# A minibinder for a PIN family toxin

The target is the PIN family toxin component of a toxin-antitoxin system.

Target sequence: MRIVLDTNAVVSALVWGGTPFKLVQAAVDGDLVLCTSPALLTELREVLTRGHLASRLEQRRSSVEEALLLYGALTIAVSPLSVPRVVPSDAEDDHVIAAAVAAEAVFLVSGDRHLLALGNHQGVRIVTPAEAVRLIAVG

Starting binder sequence: MSNSEIWKNAVAELASFVKDKEIRKEIIEDGNKYLEYAKKKGVADDDAEGMIRAFKKGTQPLIEKYGLSENIVLYIQHLFRKRVLQ

Folding the sequences together gives this model.
């Protein structure tokens, strides 16, 4: 099954070891496929280079480049044909939705209330990291 | 390339992320010693899933032992799996 994580979920996984890290581990084990896009990878790099996140990675004996190396190697990149305006309050949310649609993802994983409020968009189900972990465990 | 050769290459690649030459040697020795242990426990070279499970078991403890990046160890585990399964 193909899944897209929003940028905050990726940061939670790779920097803080939060619940979305279980999805990264499942992808390493071959139990699911993580998808991304060039726009999302660009955003991830920008976010990770912010001072407190970079410092947190160093505390975990890692770096921004090491986190990007893992995530870039682990994910399959898709290139959306367009990025329609879907979430009025956040243009970056439009990029993650476009990636999820282009990937034909089963889940878009986010903690963002605005994304979660959509529920389902073009067959992509929008769920929290905790919901995604429960759903992949059931199969 | 045999899965044992893929293993040894992956261990060498993991060690390359460490600057200290003596720690690199220890990582290579530990990783390849676990390959020999896995073979003695009955994991055949062409048993792809067995080799993948053994590689994870052999590399996971190196994180704490040598203070390695978890992200890098996961990256190397992913590469090993991908190369074995091609």
């Amino acid at each position: 099954m193909r899944i897209v994580l929003d940028t905050n979920a990726v940061v939670s996984a790779l920097v803080w070891g939060g619940t979305p890290f279980k999805l990264v581990q499942a992808a390493v084990d071959g139990d699911l496929v993580l998808c991304t896009s060039p726009a999302l990878l660009t955003e991830l790099r920008e976010v990770l280079t912010r001072g407190h996140l970079a410092s947190r990675l160093e505390q975990r004996r890692s770096s921004v480049e090491e986190a990007l190396l893992l995530y870039g190697a682990l994910t399959i990149a898709v290139s959306p044909l367009s990025v329609p305006r879907v979430v009025p309050s956040d243009a970056e949310d439009d990029h993650v939705i476009a990636a999820a649609v282009a990937a034909e993802a089963v889940f878009l994983v986010s903690g963002d209330r605005h994304l979660l409020a959509l529920g389902n968009h073009q067959g992509v189900r929008i769920v929290t990291p905790a919901e995604a972990v429960r759903l992949i465990a059931v199969g | 390339m045999s899965n044992s050769e893929i293993w040894k290459n992956a261990v060498a690649e993991l060690a390359s992320f460490v600057k200290d030459k003596e720690i690199r040697k220890e990582i290579i020795e530990d990783g390849n010693k676990y390959l020999e242990y896995a073979k003695k426990k009955g994991v055949a070279d062409d048993d792809a899933e067995g080799m993948i499970r053994a590689f994870k078991k052999g590399t996971q403890p190196l994180i704490e032992k040598y203070g390695l990046s978890e992200n890098i160890v996961l990256y190397i585990q992913h590469l090993f799996r991908k190369r074995v399964l091609q």

All structures and binding effects described here are computational predictions, and none comes from experiment.

## Side chains facing the target's Asp29 and Leu70 regions

The first mutant changes binder Lys56 to Trp, and predicted binding falls far below that of the starting design, which remains the running best. Lys56, in the third helix, forms a salt bridge with target Asp29, whereas the mutant has no reliable placement on the target. Trading a flexible, positive side chain for a bulky, neutral ring probably forfeits a useful charge pair.

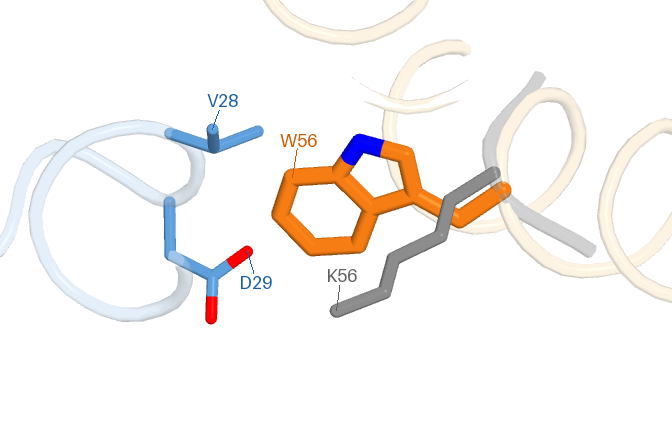
Binder Lys56 to Trp beside target Val28 and Asp29, with the old side chain in gray, the new one in orange and target residues in blue. Dashes in these pictures mark polar contacts in a single prediction; the text goes by what most predictions agree on, which may be fewer bonds.

With binder Tyr75 to Lys, the modelled complex is likely much looser than the running best. Tyr75, in the fourth helix, lies against target Leu69, Leu70 and Ala73; with lysine, the docking becomes uncertain. A broad ring can cover this nonpolar patch, which a slender, charged side chain presumably cannot.

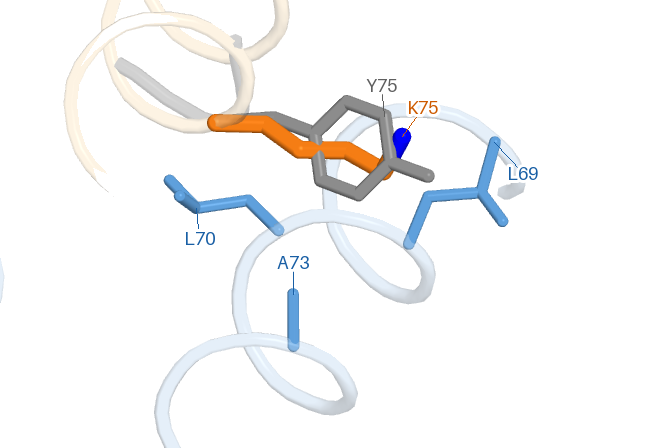
Binder Tyr75 to Lys near target Leu69, Leu70 and Ala73.

Changing binder Arg81 to Gly greatly worsens predicted binding. From the fourth helix, the arginine rests against target Asp29 and hydrogen bonds to its backbone. Glycine has no side chain to reach that far, and no dependable complex emerges.

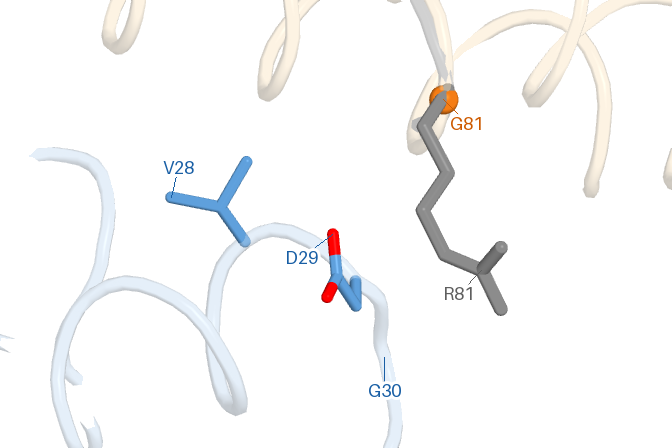
Binder Arg81 to Gly near target Val28, Asp29 and Gly30.

## The binder's loop and neighbouring helices

In this model, binder Ser69 to Asn appears to leave the design far worse at binding. Ser69, in the loop before the fourth helix, nestles against target Ser62 and hydrogen bonds to it and to Glu66. The mutant finds no convincing position, suggesting that a larger amide cannot reproduce the hydroxyl's geometry.

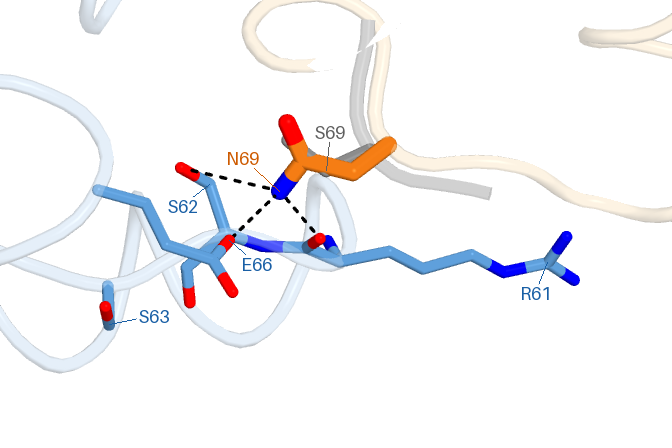
Binder Ser69 to Asn near target Arg61, Ser62, Ser63 and Glu66.

After binder Ile63 to Lys, predicted binding moves upward. Neither side chain at this third-helix position keeps in contact with the target, and the salt bridge from binder Glu70 to target Arg60 disappears. The contacts do not explain the gain. Lys63 is carried forward in the new running best.

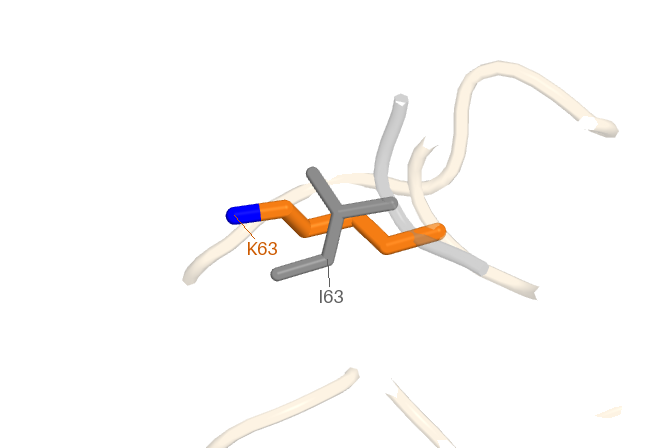
Binder Ile63 to Lys, with no target residue near enough to draw.

The mutant with binder Ser69 to Gln is predicted to bind much more loosely than the running best. In the design carrying Lys63, the serine still touches target Ser62 and hydrogen bonds to Glu66. Glutamine leaves the binding mode unresolved, perhaps because its polar group extends too far for such close partners.

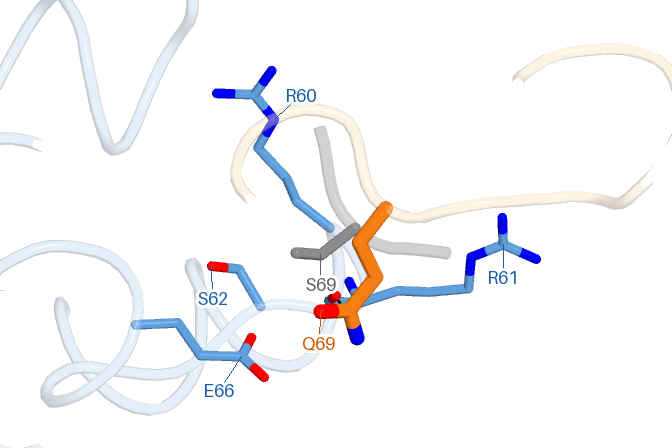
Binder Ser69 to Gln near target Arg60, Arg61, Ser62 and Glu66.

## The hydrophobic contacts and their polar borders

Changing binder Phe17 to Trp worsens predicted binding. Both rings reach from the first helix to target Leu69, so the contacts alone do not account for the decline. The larger ring may simply fit less well.

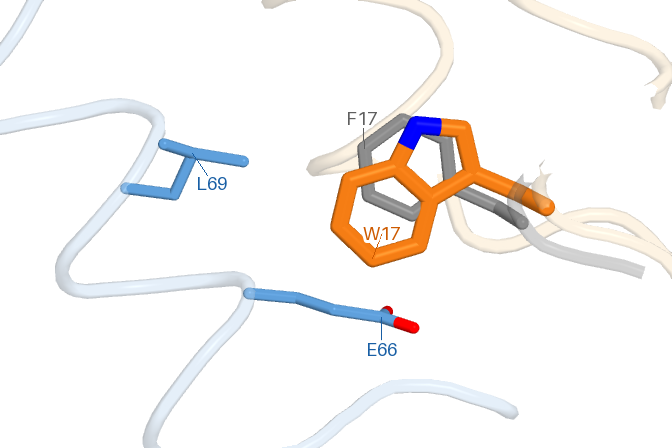
Binder Phe17 to Trp near target Glu66 and Leu69.

Binder Leu74 to Val appears to make the modelled design far worse at binding. Leu74, in the fourth helix, sits against target Phe21, Val28 and Leu70, while the valine mutant has no trustworthy docked structure. Valine is also hydrophobic, but its shorter, differently branched shape probably matches this patch poorly.

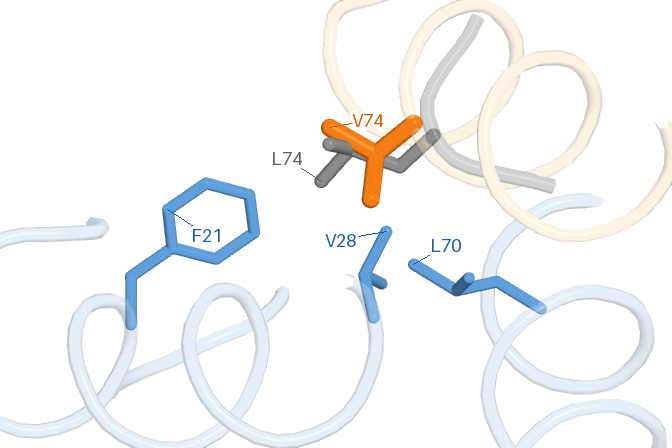
Binder Leu74 to Val near target Phe21, Val28 and Leu70.

When binder Ser69 to Asn is tried with Lys63 present, predicted binding drops sharply relative to the running best. Serine's contacts with target Ser62 and Glu66 again give way to an uncertain complex, so the preference holds in both backgrounds.

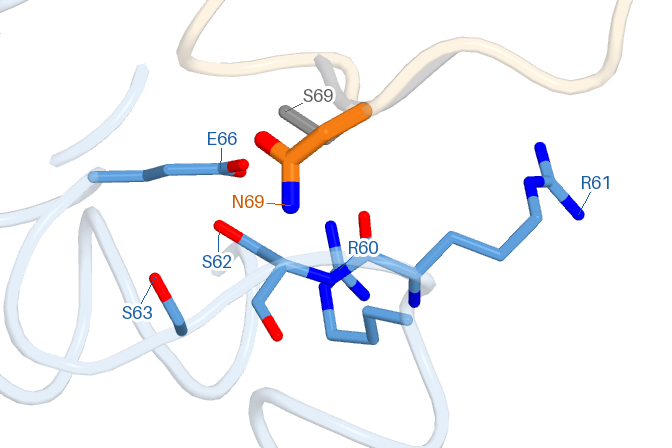
Binder Ser69 to Asn, laid onto the earlier design's pose, near target Arg60, Arg61, Ser62 and Glu66.

With binder Leu74 to Trp, the modelled binder is likely much looser than the running best. Leucine's packing against target Phe21, Val28 and Leu70 is replaced by no well-defined arrangement. Extra hydrophobic surface seems useless here when it has the wrong shape.

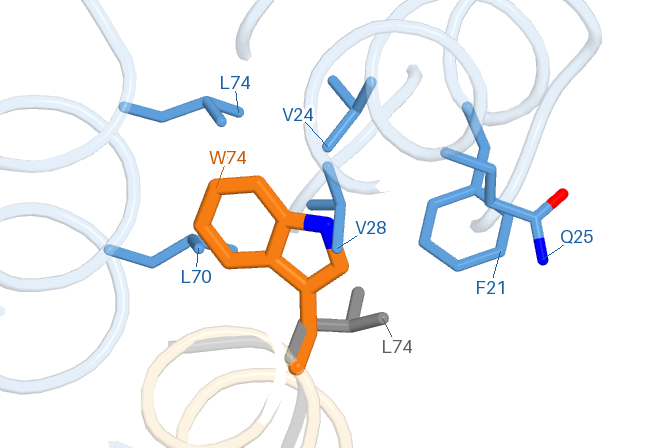
Binder Leu74 to Trp, laid onto the earlier design's pose, near target Phe21, Val24, Gln25, Val28, Leu70 and Leu74.

Changing binder Phe17 to Ile weakens predicted binding. Unlike phenylalanine, isoleucine makes no lasting contact with target Leu69, and binder Ile72 also loses touch with target Glu66. Taken with the tryptophan mutant, this suggests that phenylalanine offers enough reach without excess bulk.

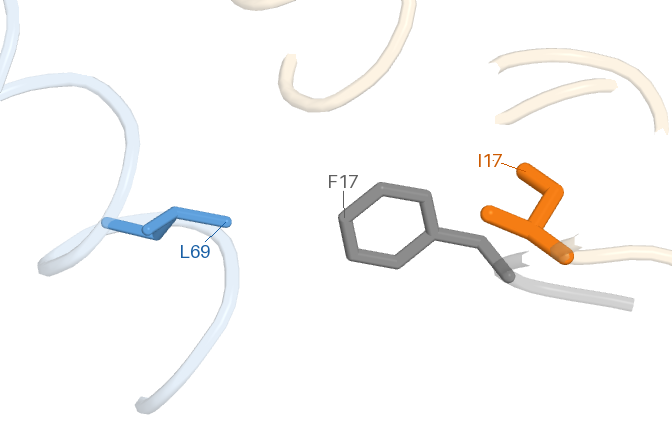
Binder Phe17 to Ile near target Leu69.

In this model, binder Leu74 to Lys leaves the design far less able to bind, and the docking is unreliable. The substitution swaps a branched side chain for a linear, charged one. Target Phe21, Val28 and Leu70 offer no compensating charge, which may compound a poor fit.

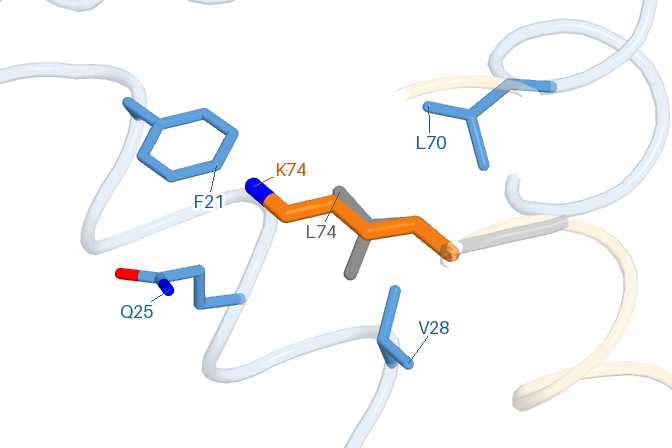
Binder Leu74 to Lys, laid onto the earlier design's pose, near target Phe21, Gln25, Val28 and Leu70.

After binder Leu74 to Ala, predicted binding moves steeply downward, again without a settled complex. A methyl group probably cannot span target Phe21, Val28 and Leu70 as leucine does.

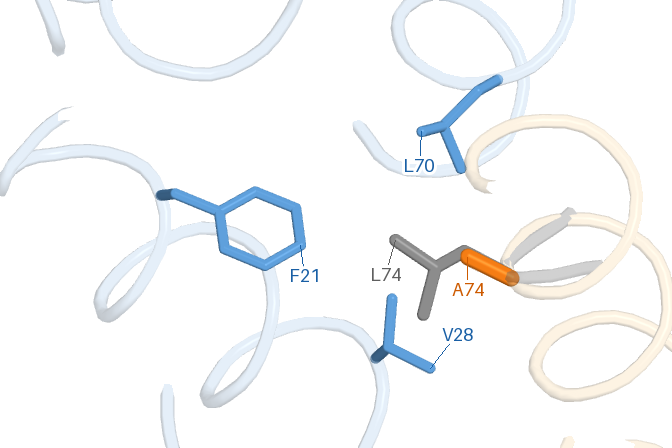
Binder Leu74 to Ala, laid onto the earlier design's pose, near target Phe21, Val28 and Leu70.

## Along the fourth helix and its preceding loop

The mutant with binder Arg81 to Ser is expected to bind far more loosely than the running best, where the arginine leans on target Asp29. With serine, the binder cannot be placed with confidence. As with glycine, the likely loss is reach, and perhaps also a positive charge near an acidic residue.

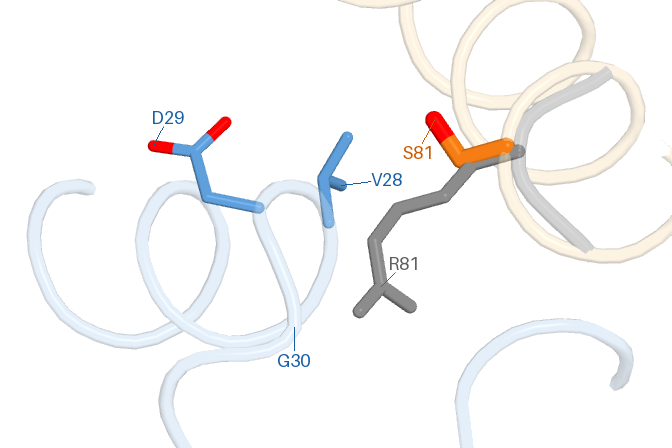
Binder Arg81 to Ser near target Val28, Asp29 and Gly30.

Changing binder Gln77 to Leu improves predicted binding. Both side chains only graze target Val28, but binder Arg81 now also contacts target Gly30. Leucine suits both a helix and a nonpolar neighbour, and may help seat this stretch of the binder. Leu77 joins Lys63 in the running best.

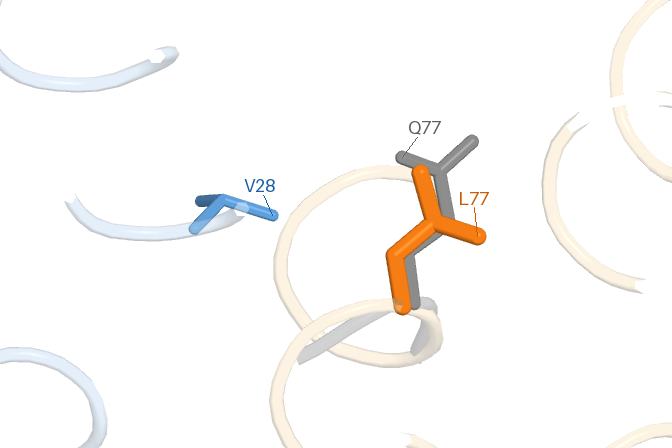
Binder Gln77 to Leu near target Val28.

In this model, binder Asn71 to Leu appears to leave the design better at binding. Near the start of the fourth helix, asparagine hydrogen bonds to target Ser62 and touches Leu70. Leucine gives up that bond but packs against target Ser62, Ala67 and Leu70, and the wider nonpolar contact plausibly outweighs the loss. Leu71 is kept in the running best.

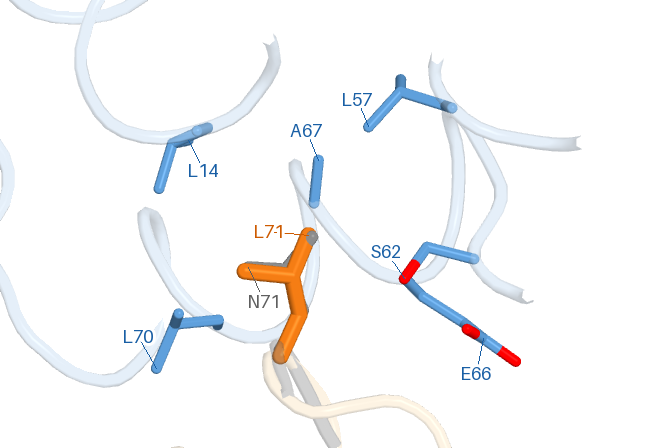
Binder Asn71 to Leu near target Leu14, Leu57, Ser62, Ala67 and Leu70.

After binder Ser69 to Gly, predicted binding falls far below the running best. The hydrogen bonds to target Ser62 and Glu66 vanish, and glycine keeps no steady contact. Binder Leu71 gains target Leu14, but binder Arg81 loses target Asp29 and Gly30. Since larger amides also fare badly, a small, well-placed hydroxyl seems to help position the whole helix.

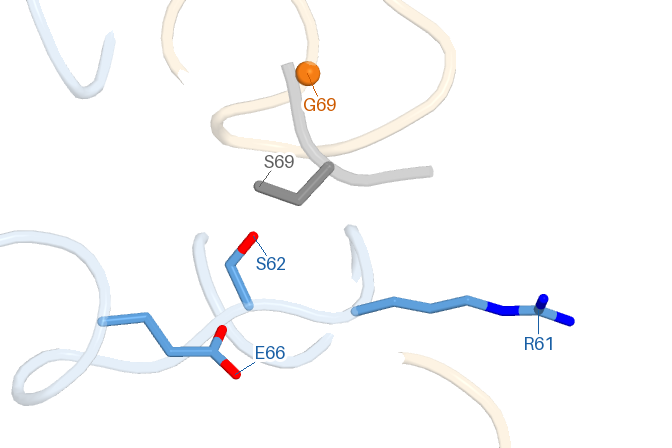
Binder Ser69 to Gly near target Arg61, Ser62 and Glu66.

With binder Leu74 to Ile, the modelled binder is likely much looser than the running best. Isoleucine still touches target Phe21, Val28 and Leu70, and binder His78 gains target Val28. However, binder Ser69 no longer packs against target Ser62, nor binder Arg81 against target Gly30. Merely moving the side chain's branch point may shift the helix, so keeping the same partners does not ensure the same fit.

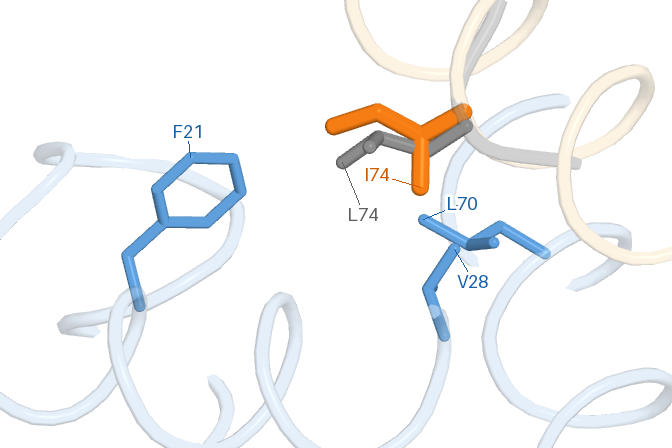
Binder Leu74 to Ile near target Phe21, Val28 and Leu70.

## What this target wants from a binder

The best design overall combines Ile63 to Lys, Gln77 to Leu and Asn71 to Leu. It is predicted to bind far better than the start, with a confidently modelled interface.

Final binder sequence: MSNSEIWKNAVAELASFVKDKEIRKEIIEDGNKYLEYAKKKGVADDDAEGMIRAFKKGTQPLKEKYGLSELIVLYILHLFRKRVLQ

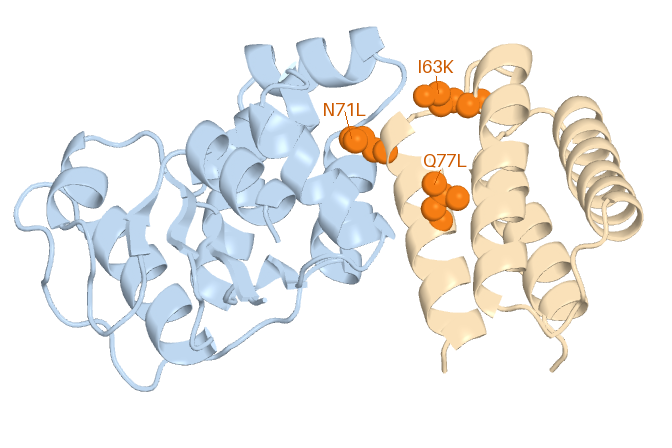
The whole final complex, with the target in pale blue, the binder in pale orange and side chains that differ from the start as orange spheres.

The predictions favor a closely fitted hydrophobic face on the binder's fourth helix. Binder Leu74 meets target Phe21, Val28 and Leu70; binder Tyr75 covers target Leu69, Leu70 and Ala73; and binder Leu71 extends the packing to target Ala67. Binder Phe17 adds a medium-sized ring against target Leu69. Binder Glu70, Ile72 and His78 also contact the target, but their preferences are untested.

Around this face, the predictions favor a small hydroxyl at binder position 69 for target Ser62 and Glu66, and long, positive side chains at binder positions 56 and 81 for target Asp29. Binder Leu77 and Lys63 help despite little or no direct contact.

The predictions argue against putting lysine on the hydrophobic patch, shortening binder Arg81, replacing binder Lys56 with a bulky ring, or resizing binder Ser69 or Phe17. At binder position 74, even leucine's close relatives are predicted to weaken binding greatly.